The target is an SCP2 sterol-binding domain-containing protein from Nocardia, or possibly one domain of it. Its site is mostly helical, running from L2 and F9 past L35 and F36 to W62 and W63, with strands and loops alongside.

Target sequence: MLAKRLRQFERAGLIDKVGSEYLLTAAGRESEPILFGLGEWGARWTFGEPQPEELDAGLLVWWMHSRLDTSTFPGKRHVLCVRFTDDFRCYWIVVESGVPSVCDADPGYPVDVTISSDVESLYQVWLGRIPLSHAMRTGRVEFTGPTALTRRMPSVLQLSPVAGYADPVVRAS

The starting design is a 79-residue minibinder with four helices: RFRRWLRFFRSLESGDISISEIVEYLDRLYPDSELSDFLKVLVAIFIEDNKGNPKRPSDLFEIATHALAGLSRIEERLD

Backbone model:
């Protein structure tokens, strides 16, 4: 499959093979906005497509961790636990010196903030489809922990790259 | 298992991953159709081109999953 597709892309002028590497041509690079457009379209109009529940929750936590704004965290280490009410697993995001990483087993550190939600509600927030402030007021997403940290969570959590197609997270009211 | 996916995601972030591995994991999520195969390969090439920026590969992978979800739903309805 892969070798055939790479040859097709090369024949179409989208990539060039240079030695053992493949490089995008100008024509290939011009397809990037089209790729992002398909992603935005898929996120906007086909949201709710089921995936295996374990993977869907894990993918969401991975995407969230990759875009965290940790600049306001005061300590050397902070631990967030993402607890899904419709999943028997908890996922941990360990932020060390501003660098987040994901664990699917208890890392052995005290948890600073627990993020409690069902997978769909948190996914909707991630995609910018419902404001985080609304999800918090309605109990769909809940932060538990010291007020100094939970108060920061709305600024720590960023949105998906596709959320720019939908409005950004609305300010708390 | 998610543990195997976690190793993949870490490799994606670090850039220590091949085009073949990226396509393999996209195939596990969306295993069907020639159109989705083109998209998987295209995304893998873009991820390769963006290995110098650790956030871009994750964003591209997410974009790909949304695009593939949309295409998969259309293909299911056509069958």
């Amino acid at each position: 499959m892969l070798a055939k597709r790479l040859r097709q892309f090369e024949r179409a002028g989208l990539i060039d093979k240079v030695g053992s590497e493949y490089l995008l041509t100008a024509a290939g690079r011009e397809s990037e906005p089209i790729l992002f457009g398909l992603g935005e379209w898929g996120a906007r109009w086909t949201f709710g497509e089921p995936q295996p529940e374990e993977l869907d929750a894990g993918l969401l936590v991975w995407w969230m961790h990759s875009r965290l704004d940790t600049s306001t965290f005061p300590g050397k280490r902070h631990v967030l636990c993402v607890r899904f009410t419709d999943d028997f697993r908890c996922y941990w995001i360990v932020v060390e010196s501003g660098v987040p990483s994901v664990c699917d087993a208890d890392p052995g550190y005290p948890v600073d903030v627990t993020i409690s939600s069902d997978v769909e509600s948190l996914y909707q927030v991630w995609l910018g489809r419902i404001p985080l402030s609304h999800a918090m007021r309605t109990g769909r997403v809940e932060f538990t922990g010291p007020t100094a940290l939970t108060r920061r969570m709305p600024s720590v959590l960023q949105l998906s790259p596709v959320a720019g197609y939908a409005d950004p997270v609305v300010r708390a009211s | 298992r998610f543990r195997r996916w976690l190793r993949f995601f870490r490799s994606l972030e670090s850039g220590d991953i091949s085009i073949s591995e990226i396509v393999e994991y996209l195939d596990r999520l969306y295993p069907d159709s020639e159109l989705s195969d083109f998209l998987k390969v295209l995304v893998a090439i873009f991820i390769e081109d963006n290995k110098g920026n650790p956030k871009r590969p994750s964003d591209l992978f997410e974009i790909a999953t949304h695009a593939l979800a949309g295409l998969s739903r259309i293909e299911e309805r056509l069958d």

Every structure and outcome here is computed, with no experiment behind it. Each round makes substitutions in the best design so far and is judged against it.

## Round 1

Is complex formation favoured or disfavoured by I63→A + R73→K?

Prediction: Neither; it is about the same. On helix 4, A63 keeps target F36 but loses L35, while K73 meets target T46 as arginine did. The starting design stays.

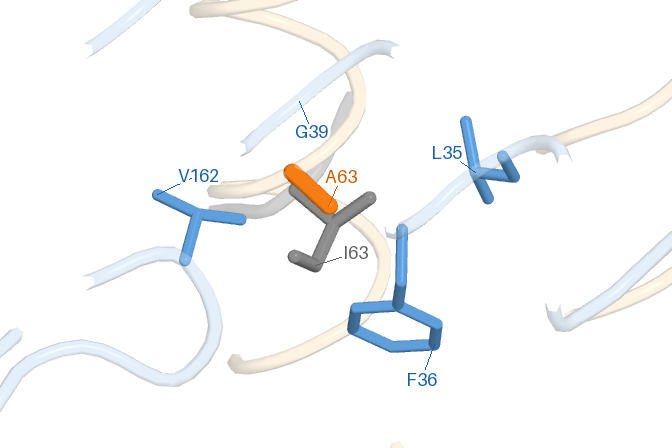
I63→A beside target L35 and F36, with the old side chain gray, the new orange and the target blue. Only one of the repeated predictions is pictured each time, with dashes for its possible hydrogen bonds; the text counts only contacts that most of the models share.

## Round 2

Does D49→N + F61→L + R73→K bring about stronger binding?

Prediction: Yes, stronger binding results. D49, on helix 3, only rested against target L24, whereas neutral N49 hydrogen-bonds to the backbone of target Y22 and L24. L61 settles against target W63, which phenylalanine only grazed, and K73 keeps target T46. The credit cannot be divided, and all three carry forward.

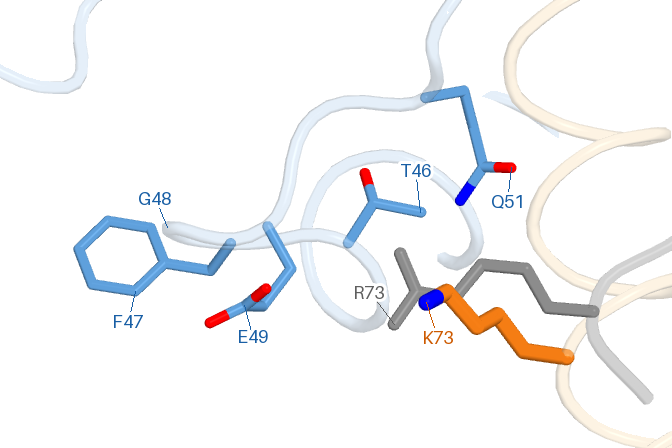
R73→K near target T46, F47 and E49.

## Round 3

Could R10→W + L42→S + H66→M weaken the interaction?

Prediction: Yes, it likely weakens it greatly. W10, on helix 1, loses arginine's hydrogen bond to the target V102 backbone. Small, polar S42 leaves target F9, and M66 loses target L127. Any of these could contribute, and none is kept.

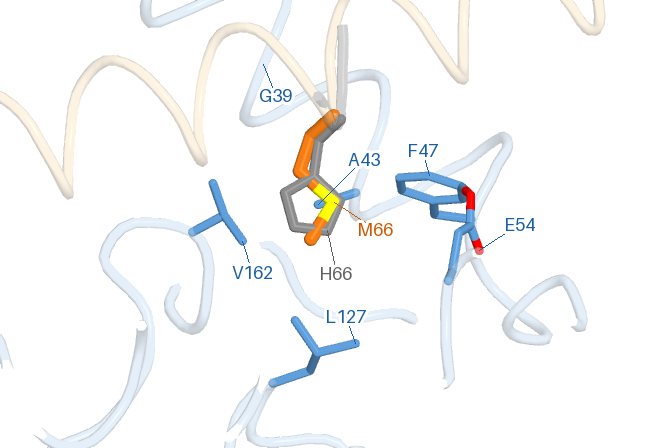
H66→M among target G39, A43, L127 and V162.

## Round 4

Is the L42→F + S58→A variant an improvement?

Prediction: No, it's a step backward. F42 reaches beyond target F9 to L14, S31 and L35, but binder V43 and I63 lose target L35, perhaps through crowding. A58 lies against target W62 and lacks the hydroxyl that bonded to target S66.

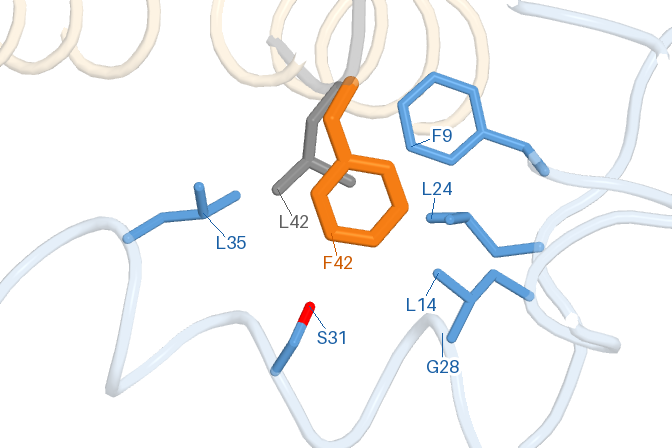
L42→F among target F9, L14, S31 and L35.

## Round 5

Does L39→V + I45→Q make this a better binder?

Prediction: No, it's no different. On helix 3, V39 still meets target L35. Q45 gives up target L6 and F9 but hydrogen-bonds to the target Y22 backbone, possibly an even trade. Neither is kept.

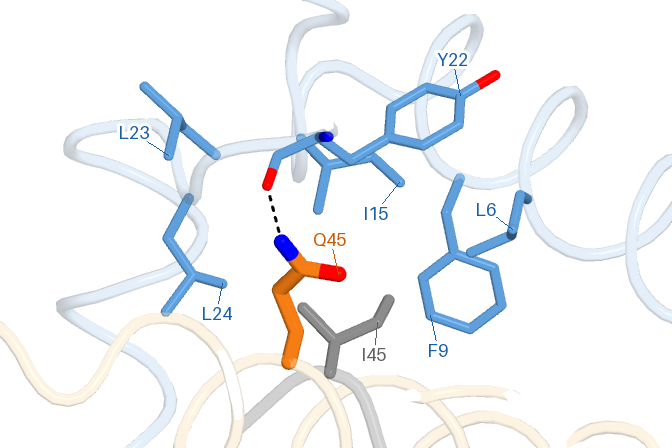
I45→Q near target L6, F9, I15 and Y22.

## Round 6

Is it true that E34→P + L60→F would leave binding unaffected?

Prediction: No, binding would rise. On helix 4, L60 reached only target F36, while the broader F60 also covers E32 and L35. P34 gives up a salt bridge to target R5. The ring's extra coverage is a plausible reason, though it is not tested alone. Both carry forward.

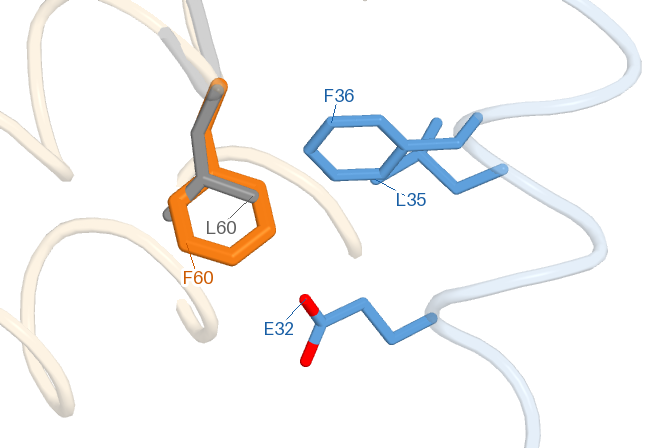
L60→F beside target E32, L35 and F36.

## Round 7

Is complex formation favoured or disfavoured by F38→A?

Prediction: Disfavoured. The F38 ring on helix 3 lies against target F9 and L14. Alanine hardly reaches F9 and misses L14, probably leaving that hydrophobic patch underfilled. F38 stays.

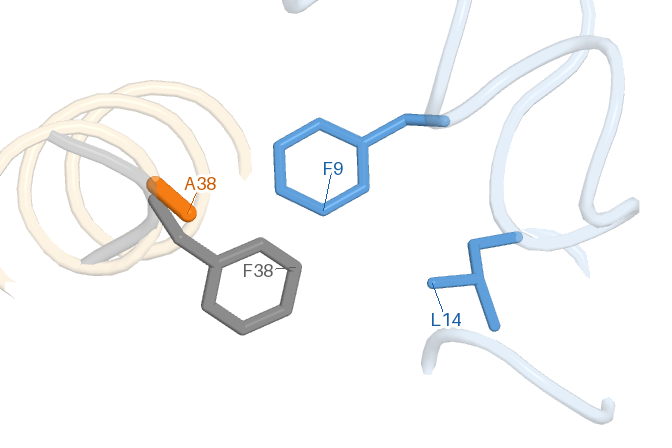
F38→A beside target F9 and L14.

## Round 8

Does I63→A bring about stronger binding?

Prediction: Yes, stronger binding results. I63 now touches target L35, F36, G39, P161 and V162, while alanine keeps only F36. Elsewhere, binder D59 gains target F36, and binder K73 swaps a backbone hydrogen bond to target E49 for a salt bridge to E54.

A smaller side chain may let helix 4 seat better. The same substitution brought no predicted gain alongside R73→K in round 1, so its value seems to depend on its surroundings, which now include F60. A63 carries forward.

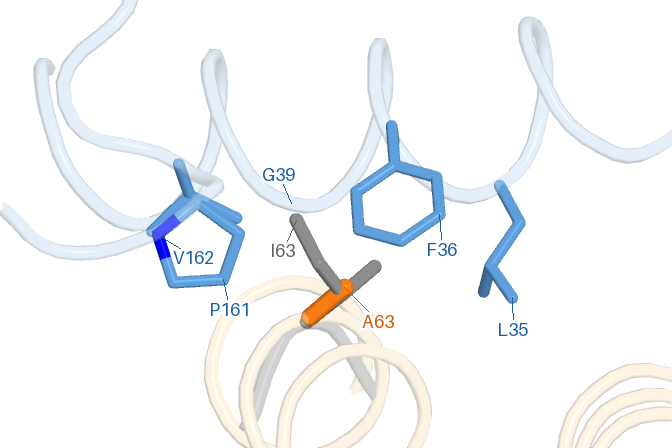
I63→A among target L35, F36, G39, P161 and V162.

## Round 9

Could N49→W + A67→Q weaken the interaction?

Prediction: Yes, it likely weakens it severely. Tryptophan lacks the amide that N49 offers the target Y22 and L24 backbone, and glutamine adds polar bulk where A67 meets target L38. The variant cannot be placed reliably on the target, so these explanations are tentative.

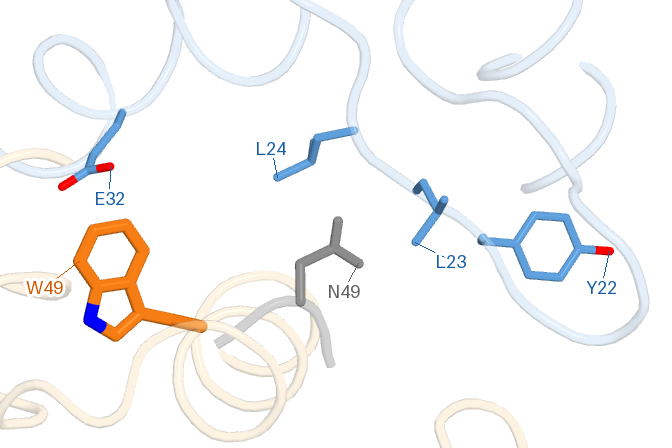
N49→W laid onto the earlier design's pose, near target Y22, L23 and L24.

## Round 10

Is the F60→I + A67→L + I74→R variant an improvement?

Prediction: No, it's a long step backward. All three sit on helix 4. I60 loses target E32 and L35, and charged R74 only skims target W41 and F47, which isoleucine pressed against. L67 adds target W41 to its L38 contact, but the set is dropped.

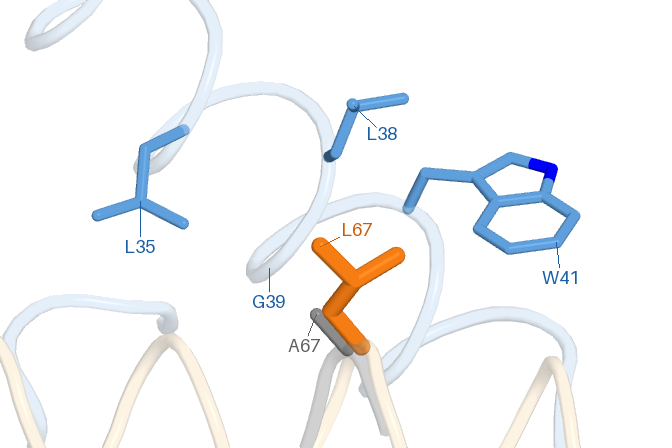
A67→L near target L38 and W41.

## Round 11

Does V23→F + F38→A make this a better binder?

Prediction: No, a worse one. On helix 2, F23 reaches target L2, which valine only brushed. A38 keeps target F9 but again loses L14, consistent with round 7.

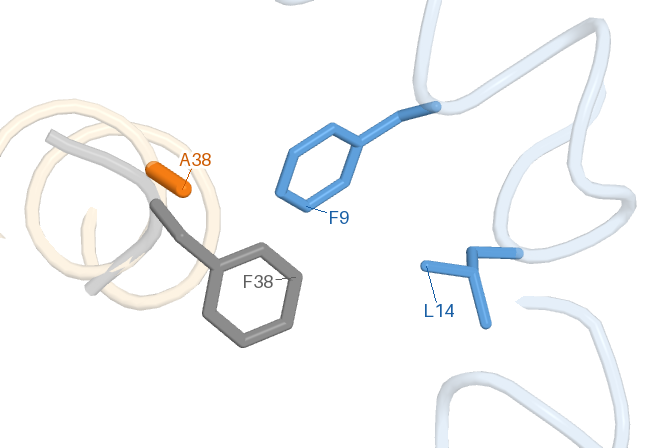
F38→A next to target F9 and L14.

## Round 12

Is it true that V23→F alone would leave binding unaffected?

Prediction: No, binding would drop sharply. The ring gains target L2, but binder F2 and D37 lose backbone hydrogen bonds to target D56 and R5, and binder F38 loses target L14. The added bulk may shift the binder. The contacts do not explain why the predicted drop is milder with F38→A.

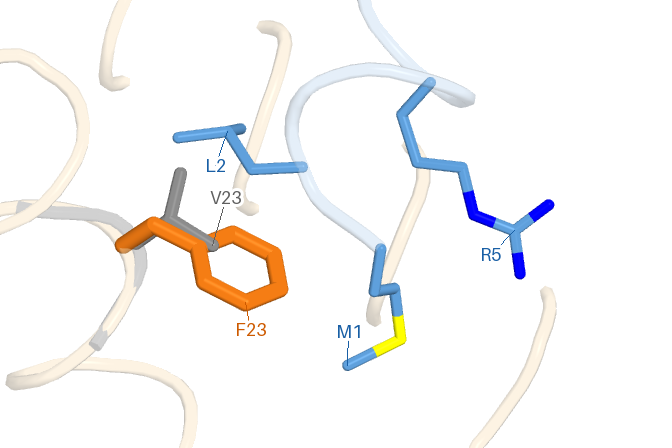
V23→F near target M1, L2 and R5.

## Round 13

Is complex formation favoured or disfavoured by R3→L + A64→Y + L71→Y?

Prediction: Disfavoured. L3, on helix 1, still touches target D104 but cannot form arginine's salt bridge. On helix 4, Y64 gets no better hold on target L35 than alanine, and Y71 largely loses leucine's contact with target W41.

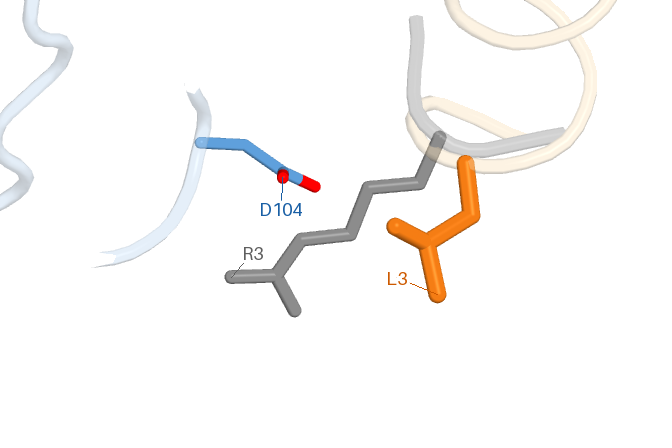
R3→L beside target D104.

## Round 14

Does F2→M + R10→I + F38→L bring about stronger binding?

Prediction: No, binding weakens. F2, on helix 1, lies against target G58 and W62 and makes a backbone hydrogen bond to target D56, all of which M2 loses. I10 gains target W62, but L38, like alanine, misses target L14. Either lost ring could matter.

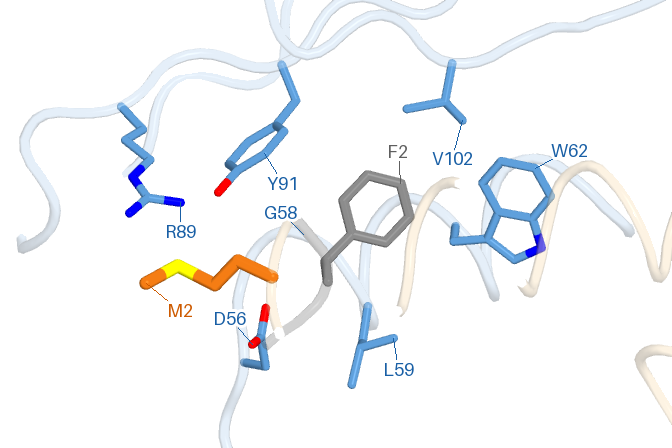
F2→M near target D56, G58, W62 and R89.

## Round 15

Could F9→L weaken the interaction?

Prediction: Unlikely; it should stay similar. On helix 1, leucine keeps target W62 and loses L59, while binder F2 and R10 pick up contacts that may compensate. Binder F9 stays, though its ring seems dispensable.

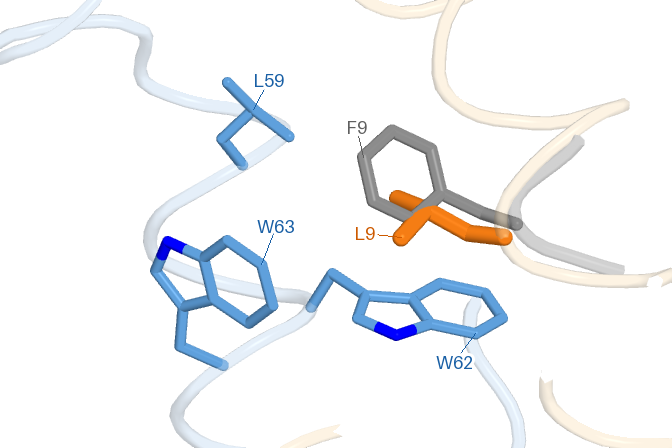
Binder F9→L beside target L59, W62 and W63.

## Round 16

Is the A64→G variant an improvement?

Prediction: No, it's on par. Both residues sit at the fringe of target L35, so the methyl group probably adds little to the interface. A64 stays.

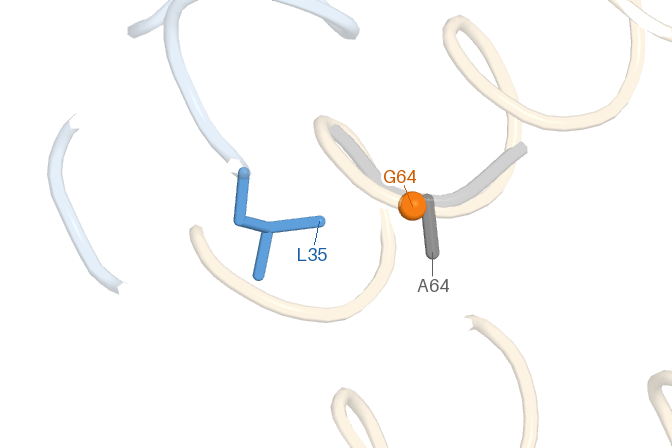
A64→G near target L35.

## Round 17

Does F46→I + E62→K make this a better binder?

Prediction: No, a much worse one. On helix 3, I46 keeps target E32 but loses L24 and R29. On helix 4, K62 still lies against target W63 and W126, but it reverses the charge and loses glutamate's hydrogen bonds to target W126 and S160. Either substitution could be responsible.

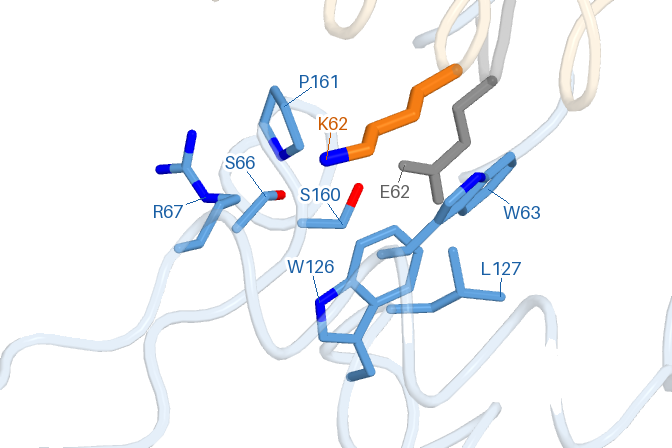
E62→K among target W63, R67, W126 and S160.

## What this target wants

The best design overall comes from round 8 and carries E34→P + D49→N + L60→F + F61→L + I63→A + R73→K. It is predicted to bind far better than the start, with a confidently modelled interface.

Final sequence: RFRRWLRFFRSLESGDISISEIVEYLDRLYPDSPLSDFLKVLVAIFIENNKGNPKRPSDFLEAATHALAGLSKIEERLD

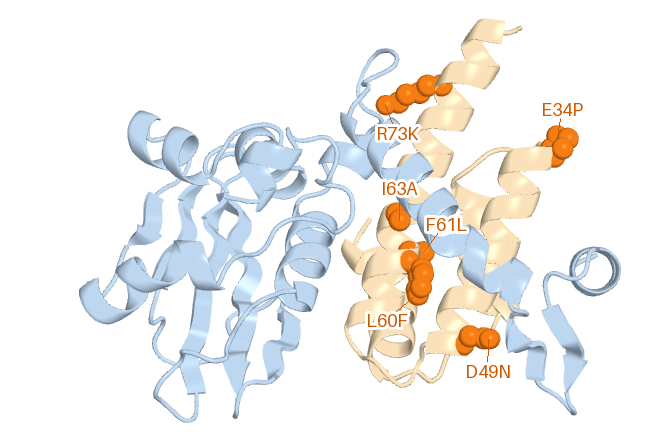
The final complex, with the target pale blue, the binder pale orange and side chains that differ from the start as orange spheres.

Binder helices 3 and 4 carry most of the interface, with helix 1 covering target W62. The clearest preferences in the predictions come from single substitutions: a large ring at binder 38 for target F9 and L14, valine over phenylalanine at 23, and, in the later design, alanine over isoleucine at 63.

Grouped substitutions give less certain support to aromatic binder residues F2, F46 and F60, facing target W62, L24 and L35 respectively. They also favour aliphatic side chains at binder 42, 61, 71 and 74, and a small one at 67. Among polar groups, they favour binder N49 for the target Y22 and L24 backbone, E62 for target W126 and S160, and R3 for target D104. Binder position 9 tolerates leucine, and 64 tolerates glycine.

The predictions argue against shrinking binder 38, adding bulk at 23 and, more tentatively, enlarging 67 or placing positive charge at 62 or 74. On this surface they reward a side chain that fits its neighbours, even when it touches less of the target.